The target is MqsR (motility quorum-sensing regulator), the toxin of a toxin-antitoxin system from Alphaproteobacteria.

Target sequence: MAPHNPLAKVRALAADEEACSFFSPVLEELRTRKLDTDDLRAIIQTELGEAHFSKSEPTRRHHPTTVSDYYSIWVDDCADWMFLKLLVTGADVLVVTSFKKDIDR

Starting minibinder sequence: VSEEEERYEREMSPEGKAAARRLRALERAGKIRVRILELDDDTFLLGYFDGNGWVHIAVPRAR

Predicted complex (target, then binder):
């Protein structure tokens, strides 16, 4: 099964700081792990692959216009399997909505 | 502030508009940059940049 948001597009958007947005819990997780958004964008650009993709779900239950993609990826700098949830808006902004320890791994 | 961002701000819920006004005050003070994006038909992203990436909150459209 392939991600709803094409991975090549996601990687390209991750390269541009102005094209990315992060929810507050993602920033807090990064700070706790002594990482920043540059580090996460680099992971998405260079390490994230289709093998890490698990599923897609509509971002909202009612009237969704975006679809969120779920990934599980080992991140050396975290020493953890990390759950990563992201979407791309109609204006081509990459929005990272979750980045946290994957409790199922 | 773009024409689209002005429209998004006008179309936000009252709570969203109040939040946007608070963030715009910080922007006028030179402390942050603000932007407003559309997430979907019912939701905007009200965002700020404080030096470490863009952070957003989800804000519903006014009913």
């Amino acid at each position: 099964m392939a991600p709803h948001n094409p991975l090549a597009k996601v990687r390209a958007l991750a390269a541009d700081e102005e094209a990315c947005s992060f929810f507050s819990p993602v920033l807090e997780e990064l700070r706790t792990r002594k990482l920043d958004t540059d580090d996460l964008r680099a992971i998405i650009q260079t390490e994230l692959g289709e093998a890490h993709f698990s599923k897609s779900e509509p971002t909202r239950r009612h009237h969704p216009t975006t679809v969120s993609d779920y990934y599980s990826i080992w991140v050396d700098d975290c020493a953890d399997w990390m759950f990563l949830k992201l979407l791309v808006t109609g204006a081509d902004v990459l929005v990272v909505t979750s980045f946290k320890k994957d409790i199922d791994r | 502030v773009s024409e689209e961002e002005e429209r998004y701000e006008r179309e936000m819920s009252p709570e969203g508009k109040a939040a946007a006004r608070r963030l715009r005050a910080l922007e006028r003070a030179g402390k942050i940059r603000v932007r407003i994006l559309e997430l979907d038909d019912d939701t905007f992203l009200l965002g700020y940049f404080d030096g470490n990436g863009w952070v957003h909150i989800a804000v519903p459209r006014a009913r």

Every structure and outcome here is a computed prediction, not a laboratory measurement.

What does D42E/L45Y/F49L do to complex formation? Binder loop residue D42 forms a salt bridge with target R60. On the binder's second strand, L45 grazes target F23 and V95, and F49 lies against target E17.

Result: Complex formation is predicted to be disfavoured, and the starting design remains the running best. The variant has no reliable pose. A longer acid may misplace the salt bridge, or tyrosine may crowd position 45.

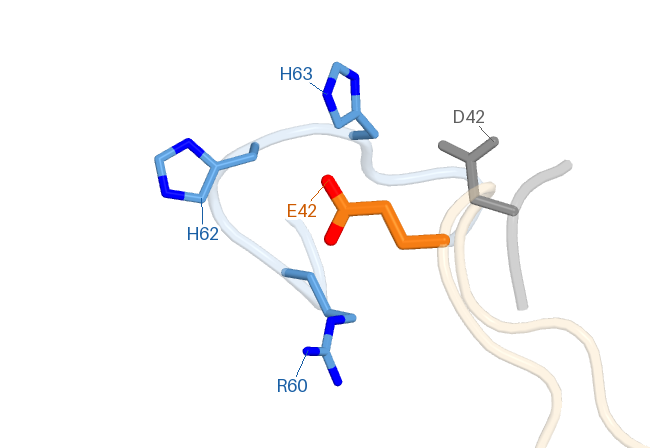
D42E near target R60, H62 and H63, with the old side chain in gray, the new one in orange and target residues in blue. Only one of the repeated predictions is pictured each time, with dashes for its possible hydrogen bonds; the text follows the consensus of the predictions, so the two can differ.

Where does F49H/G53A land relative to the running best? Binder F49 rests on target E17, while G53, in a binder loop, only brushes target E17 and T37.

Result: Far above it in the prediction, so both replacements carry forward. H49 keeps the packing on target E17 and adds a hydrogen bond, which phenylalanine's ring cannot make. The methyl of A53 settles against target F22 and T37, and binder W54 gains a backbone hydrogen bond to target S21. Either replacement, or both, could explain the gain.

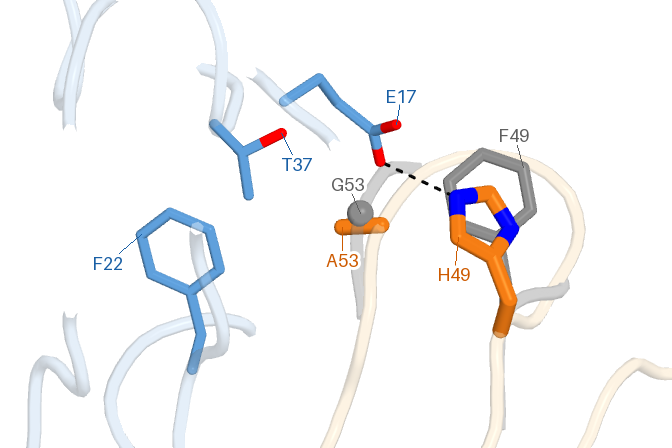
G53A and F49H with target E17, F22 and T37.

Does L45V/W54G lose or gain affinity? Binder L45 now packs against target F23. W54, on the third strand, hydrogen-bonds to target E18, lies against E18 and S21, and makes backbone hydrogen bonds with S21 and F22.

Result: It is predicted to lose much affinity and is dropped. No dependable pose emerges. Glycine removes the indole and probably loosens the strand that pairs with the target, while valine may fall short of target F23.

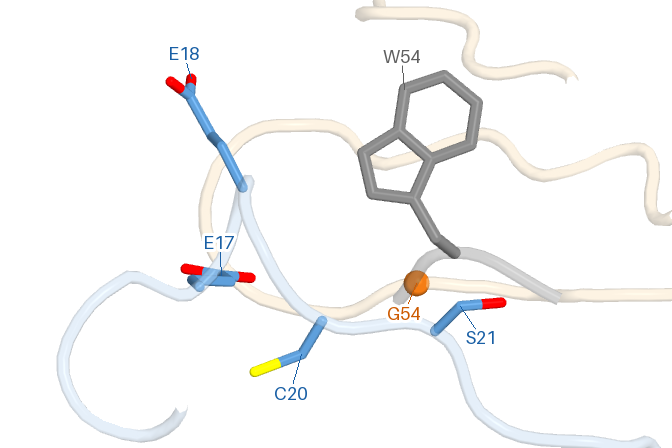
W54G with target E17, E18, C20 and S21.

Does A58P/P60R strengthen the binder's hold? Both positions lie on its third strand, and neither has a steady target contact.

Result: Yes, predicted binding is much stronger, and this becomes the running best. P58 packs against target F23, and binder D41 gains a hydrogen bond to target H63. Proline's ring plausibly suits the aromatic surface. The new binder R60 sits near the target's own R60, a pairing of like charges that does not explain the gain.

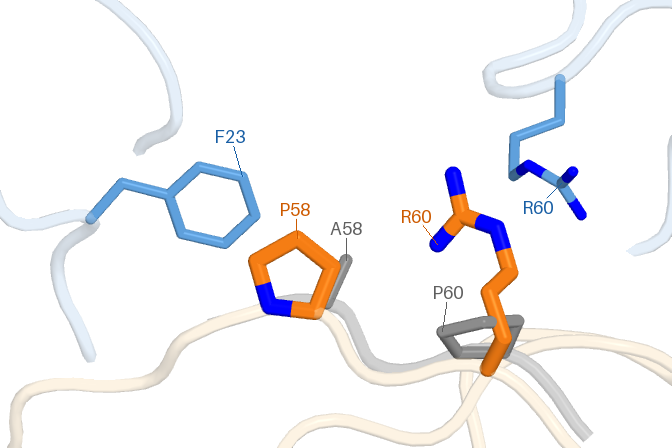
A58P and P60R with target F23 and R60.

Does A53Y/W54N/H56W make a better or a worse binder? Binder A53 touches target F22 and T37, and W54 holds target E18, S21 and F22. Third-strand H56 packs on and hydrogen-bonds to target S21, and pairs its backbone with F22.

Result: A far worse binder by prediction, and it is set aside. The complex cannot be placed with confidence. Large rings at 53 and 56 may obstruct strand pairing, and asparagine offers little of tryptophan's packing surface.

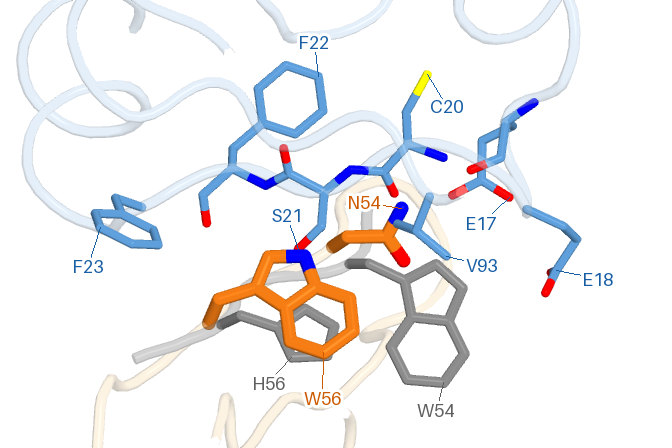
W54N and H56W, laid onto the earlier pose, with target E18, S21, F22 and F23.

Which bin fits L39K/D41N/A53M: stronger, weaker or no change? On the binder's first strand, L39 packs against target T66 and L87. Binder loop residue D41 hydrogen-bonds to target H63, and A53 meets target F22 and T37.

Result: Much weaker, as modelled, so the running best stands. There is no trustworthy pose. Lysine brings charge to a greasy contact, asparagine removes an acid near basic target residues, and methionine may be too large. Any of these could contribute.

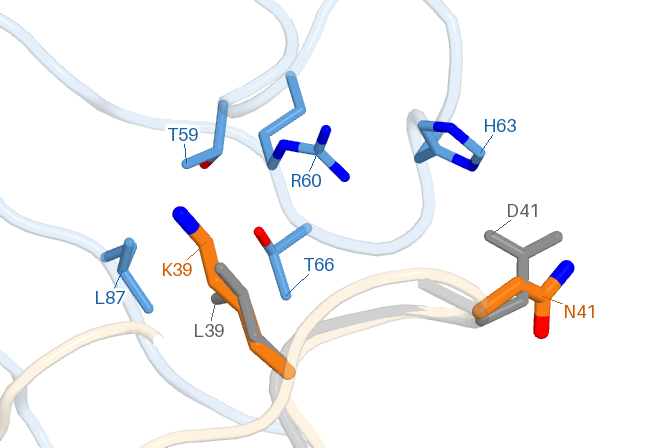
L39K and D41N, laid onto the earlier pose, with target R60, H63, T66 and L87.

How does D40Y/V55Y affect complex formation? Binder D40, on the first strand, makes a salt bridge with target R60 and touches H63. Binder V55, on the third, packs against L27 in a target helix.

Result: Complex formation is predicted to be strongly disfavoured, and neither replacement is kept. No clear pose is found. Tyrosine cannot make the salt bridge and may not fit valine's space.

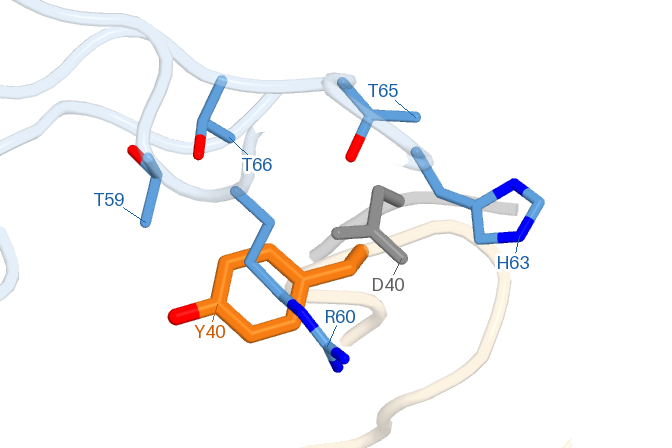
D40Y with target R60, H63, T65 and T66.

Where does R33V/L45E rank against the running best? Binder R33, on the first strand, forms a salt bridge with target E18, and binder L45 rests on target F23.

Result: Far below it in the prediction, so it is discarded. Its pose is uncertain. Losing a charge pair and placing an acid against a hydrophobic ring are both plausible costs.

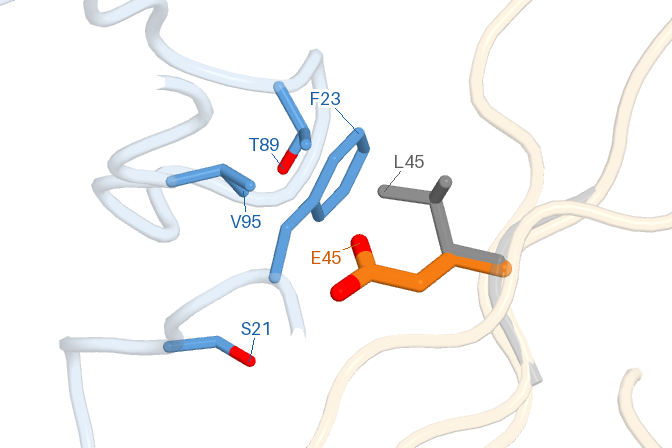
L45E, laid onto the earlier pose, with target S21, F23, T89 and V95.

Is affinity lost or gained with D40Y/D41Y? Binder D40 pairs with target R60, and both aspartates contact target H63.

Result: A large loss is predicted, and the running best is unchanged. No convincing pose forms. The target loop carrying R60 and H63 probably prefers small acids to two bulky, neutral rings.

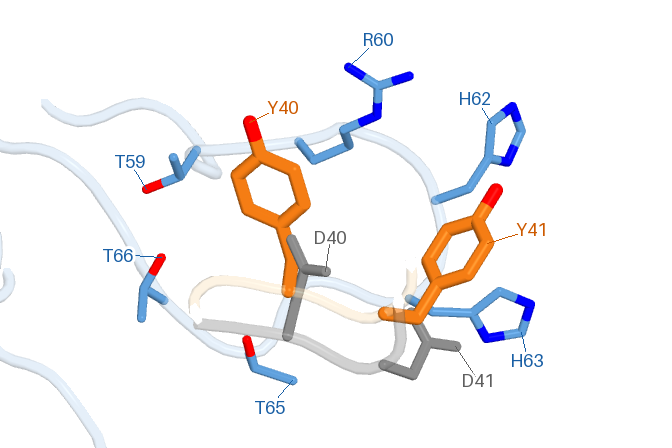
D40Y and D41Y with target R60, H62 and H63.

Does R35E/W54L tighten the hold on the target? Binder R35, on the first strand, hydrogen-bonds to the backbone of target E18 and packs on V93. Binder W54 engages target E18, S21 and F22.

Result: No, predicted binding is far weaker, and the variant is dropped. It has no reliable pose. Neither new side chain can donate a hydrogen bond as the old one did, and glutamate may be repelled by target E18.

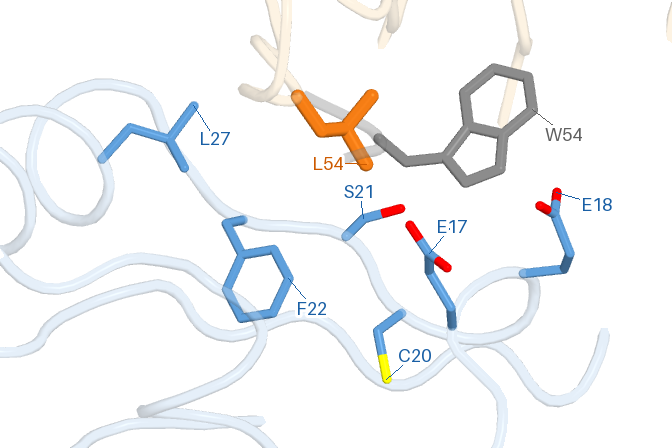
W54L with target E18, C20, S21 and F22.

Is the binder better or worse with R35Y/D40G? Binder R35 reaches the target's E18 backbone and V93, while binder D40 meets target R60 and H63.

Result: Much worse, as computed, and nothing carries forward. The pose is unresolved. Removing a charged contact from each of two separate patches probably leaves the binder poorly anchored.

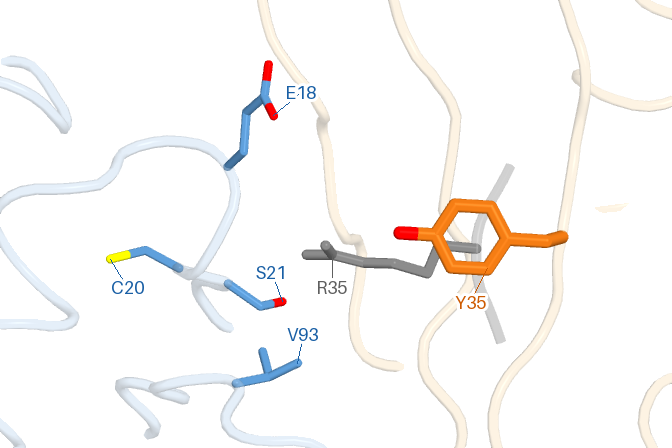
R35Y with target E18, C20, S21 and V93.

Does R35Y/H49R/R60P belong under stronger, weaker or no change? Binder R35 contacts target E18 and V93, and binder H49 hydrogen-bonds to target E17. Binder R60, which returns to proline here, lies near target R60.

Result: Far weaker by prediction, so the running best stays. The binder adopts a different pose. Y35 hydrogen-bonds to target S21 and packs on S21, T89, V93 and V95. R49 forms a salt bridge with target E17 and touches E18, while P60 has no steady contact. These attractive contacts do not explain the loss, though they may come at the expense of the earlier fit.

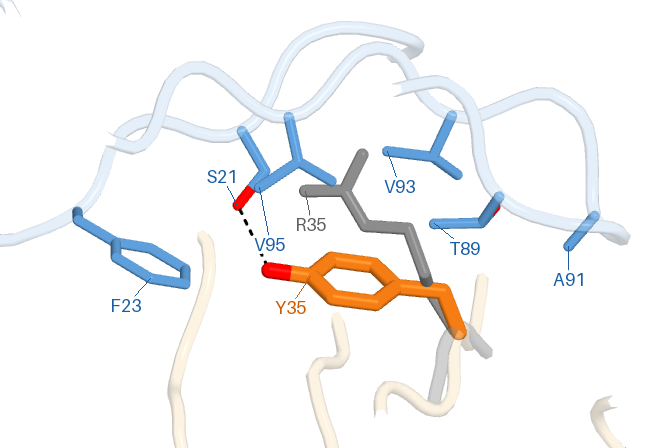
R35Y, with the old and new binders overlaid, beside target S21, T89, V93 and V95.

What is the effect of D41Y/V55I on complex formation? Binder D41 hydrogen-bonds to target H63, and binder V55 lies against target L27.

Result: Complex formation is predicted to be disfavoured, and the variant is not kept. I55 still packs on target L27, but Y41 only skims H63, and binder D40 and D42 lose their packing there too. Binder L39 gains a backbone hydrogen bond to target T65, and D40 now packs on target R60. The looser hold on H63 is the likelier cost, although isoleucine's effect is not isolated.

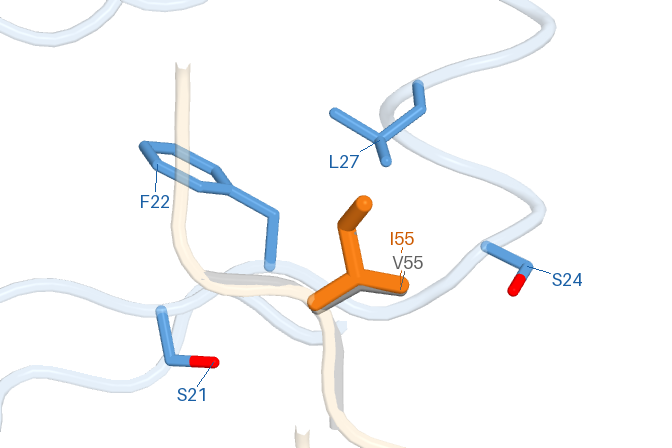
V55I with target S21, F22, S24 and L27.

Where does L39A/D41A fall relative to the running best? Binder L39 sits against target T66 and L87, and binder D41 bonds to target H63.

Result: Far below it, as modelled, and it is set aside. The pose shifts. A39 now touches target T89 and pairs its backbone with G90, while A41 has no steady partner. Binder D40, T43 and L45 gain contacts with target T65, H63 and V93, respectively. However, D40 loses target R60 and H63, and binder L37 leaves V93. The larger side chains probably helped keep this edge aligned.

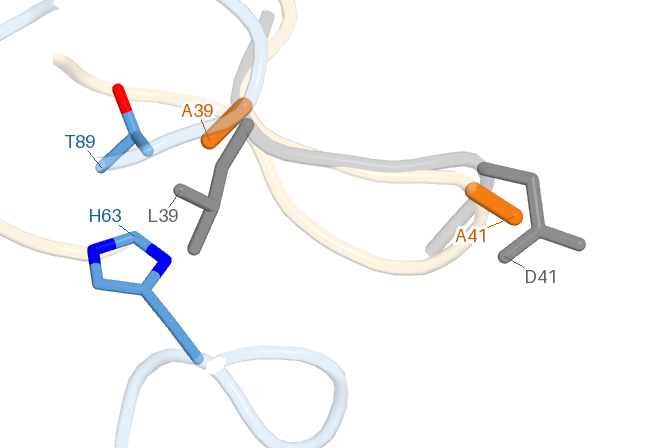
L39A and D41A, with the old and new binders overlaid, beside target H63 and T89.

Does affinity rise or fall with R35Y/L39I? Binder R35 contacts the target's E18 backbone and V93, and binder L39 packs against target T66 and L87.

Result: Predicted affinity falls sharply, and the running best holds. No dependable pose appears. Isoleucine branches nearer the backbone and may fit less well, but the loss of arginine could account for the drop by itself.

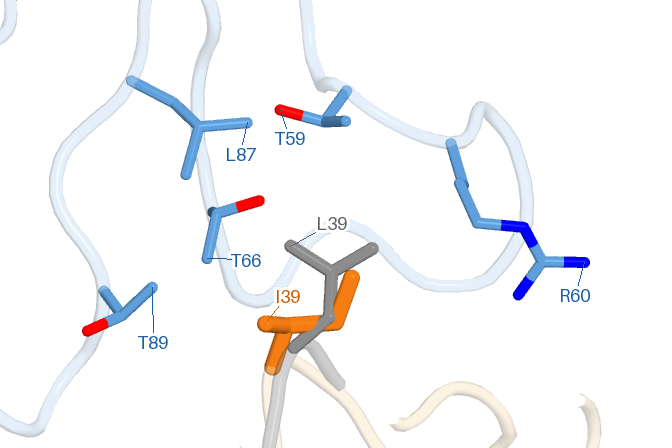
L39I, laid onto the earlier pose, with target T66, L87 and T89.

Does S13D/R28A/H56A strengthen binding? Binder S13, in a loop, and R28, in the second helix, have no steady target contacts. Binder H56 packs on and hydrogen-bonds to target S21, and pairs its backbone with F22.

Result: Yes, binding is predicted to strengthen, and all three replacements join the running best. D13 and A28 still lack steady contacts. A56 keeps the backbone pairing and packs on target F23. Binder R35 now hydrogen-bonds to target S21, and D40 trades packing on target H63 for target R60. Binder W54 loses its backbone bond to S21. Alanine may make room for R35, though the two other replacements could help indirectly.

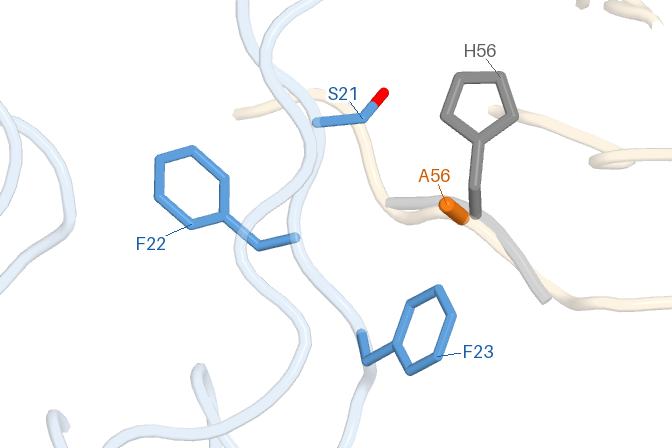
H56A with target S21, F22 and F23.

Does R35V/E38N yield a better or a worse binder? Binder R35 now hydrogen-bonds to target S21 and the backbone of E18 and C20. Binder E38, on the same strand, just grazes target T89.

Result: A much worse binder in the prediction, and it is dropped. The pose shifts, neither new residue has a steady contact, and binder L39 loses target T66. Valine is short and nonpolar, so losing arginine's hydrogen bonds is the likelier cause.

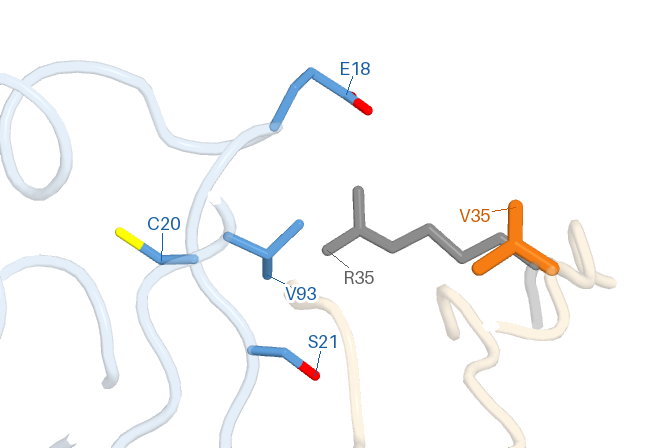
R35V with target E18, C20, S21 and V93.

The best design overall carries S13D/R28A/F49H/G53A/H56A/A58P/P60R. It ranks far above the start and has a confidently predicted interface.

Final sequence: VSEEEERYEREMDPEGKAAARRLRALEAAGKIRVRILELDDDTFLLGYHDGNAWVAIPVRRAR

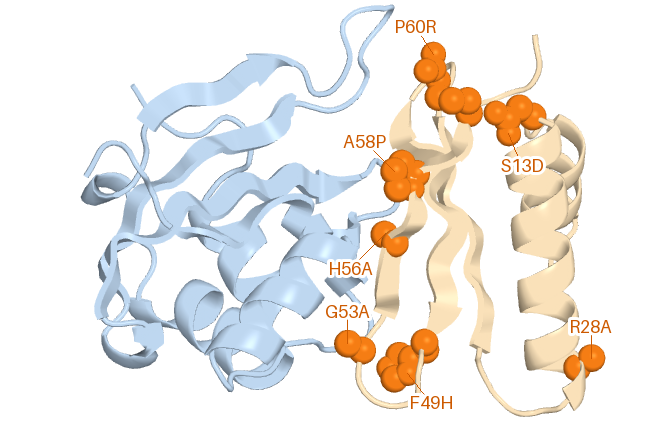
The final complex, with the target pale blue, the binder pale orange and side chains that differ from the start as orange spheres.

Because every variant combines replacements, the preferences at single positions are inferences. The predictions favour a binder strand that pairs with the backbone of target F22, with tryptophan at binder 54 against target E18 and S21 and small alanines at 53 and 56. They favour compact hydrophobic packing around it: binder V55 on target L27, L45 and P58 on target F23, L37 on target V93, and L39 on target T66 and L87.

The polar patches call for matching partners. Around target E17 and E18, the predictions favour arginines at binder 33 and 35 and histidine at 49, with R35 also bonding to the target backbone and S21. At target R60 and H63, they favour aspartates at binder 40 to 42, supported by the hydrogen bond from binder T43 to target R60.

They disfavour removing those acids, adding charge at binder 39 or 45, and placing bulky side chains at 53, 55 or 56. Every variant that replaces binder R35, L39, D40, D41, L45 or W54 ranks lower, even when it makes appealing new contacts.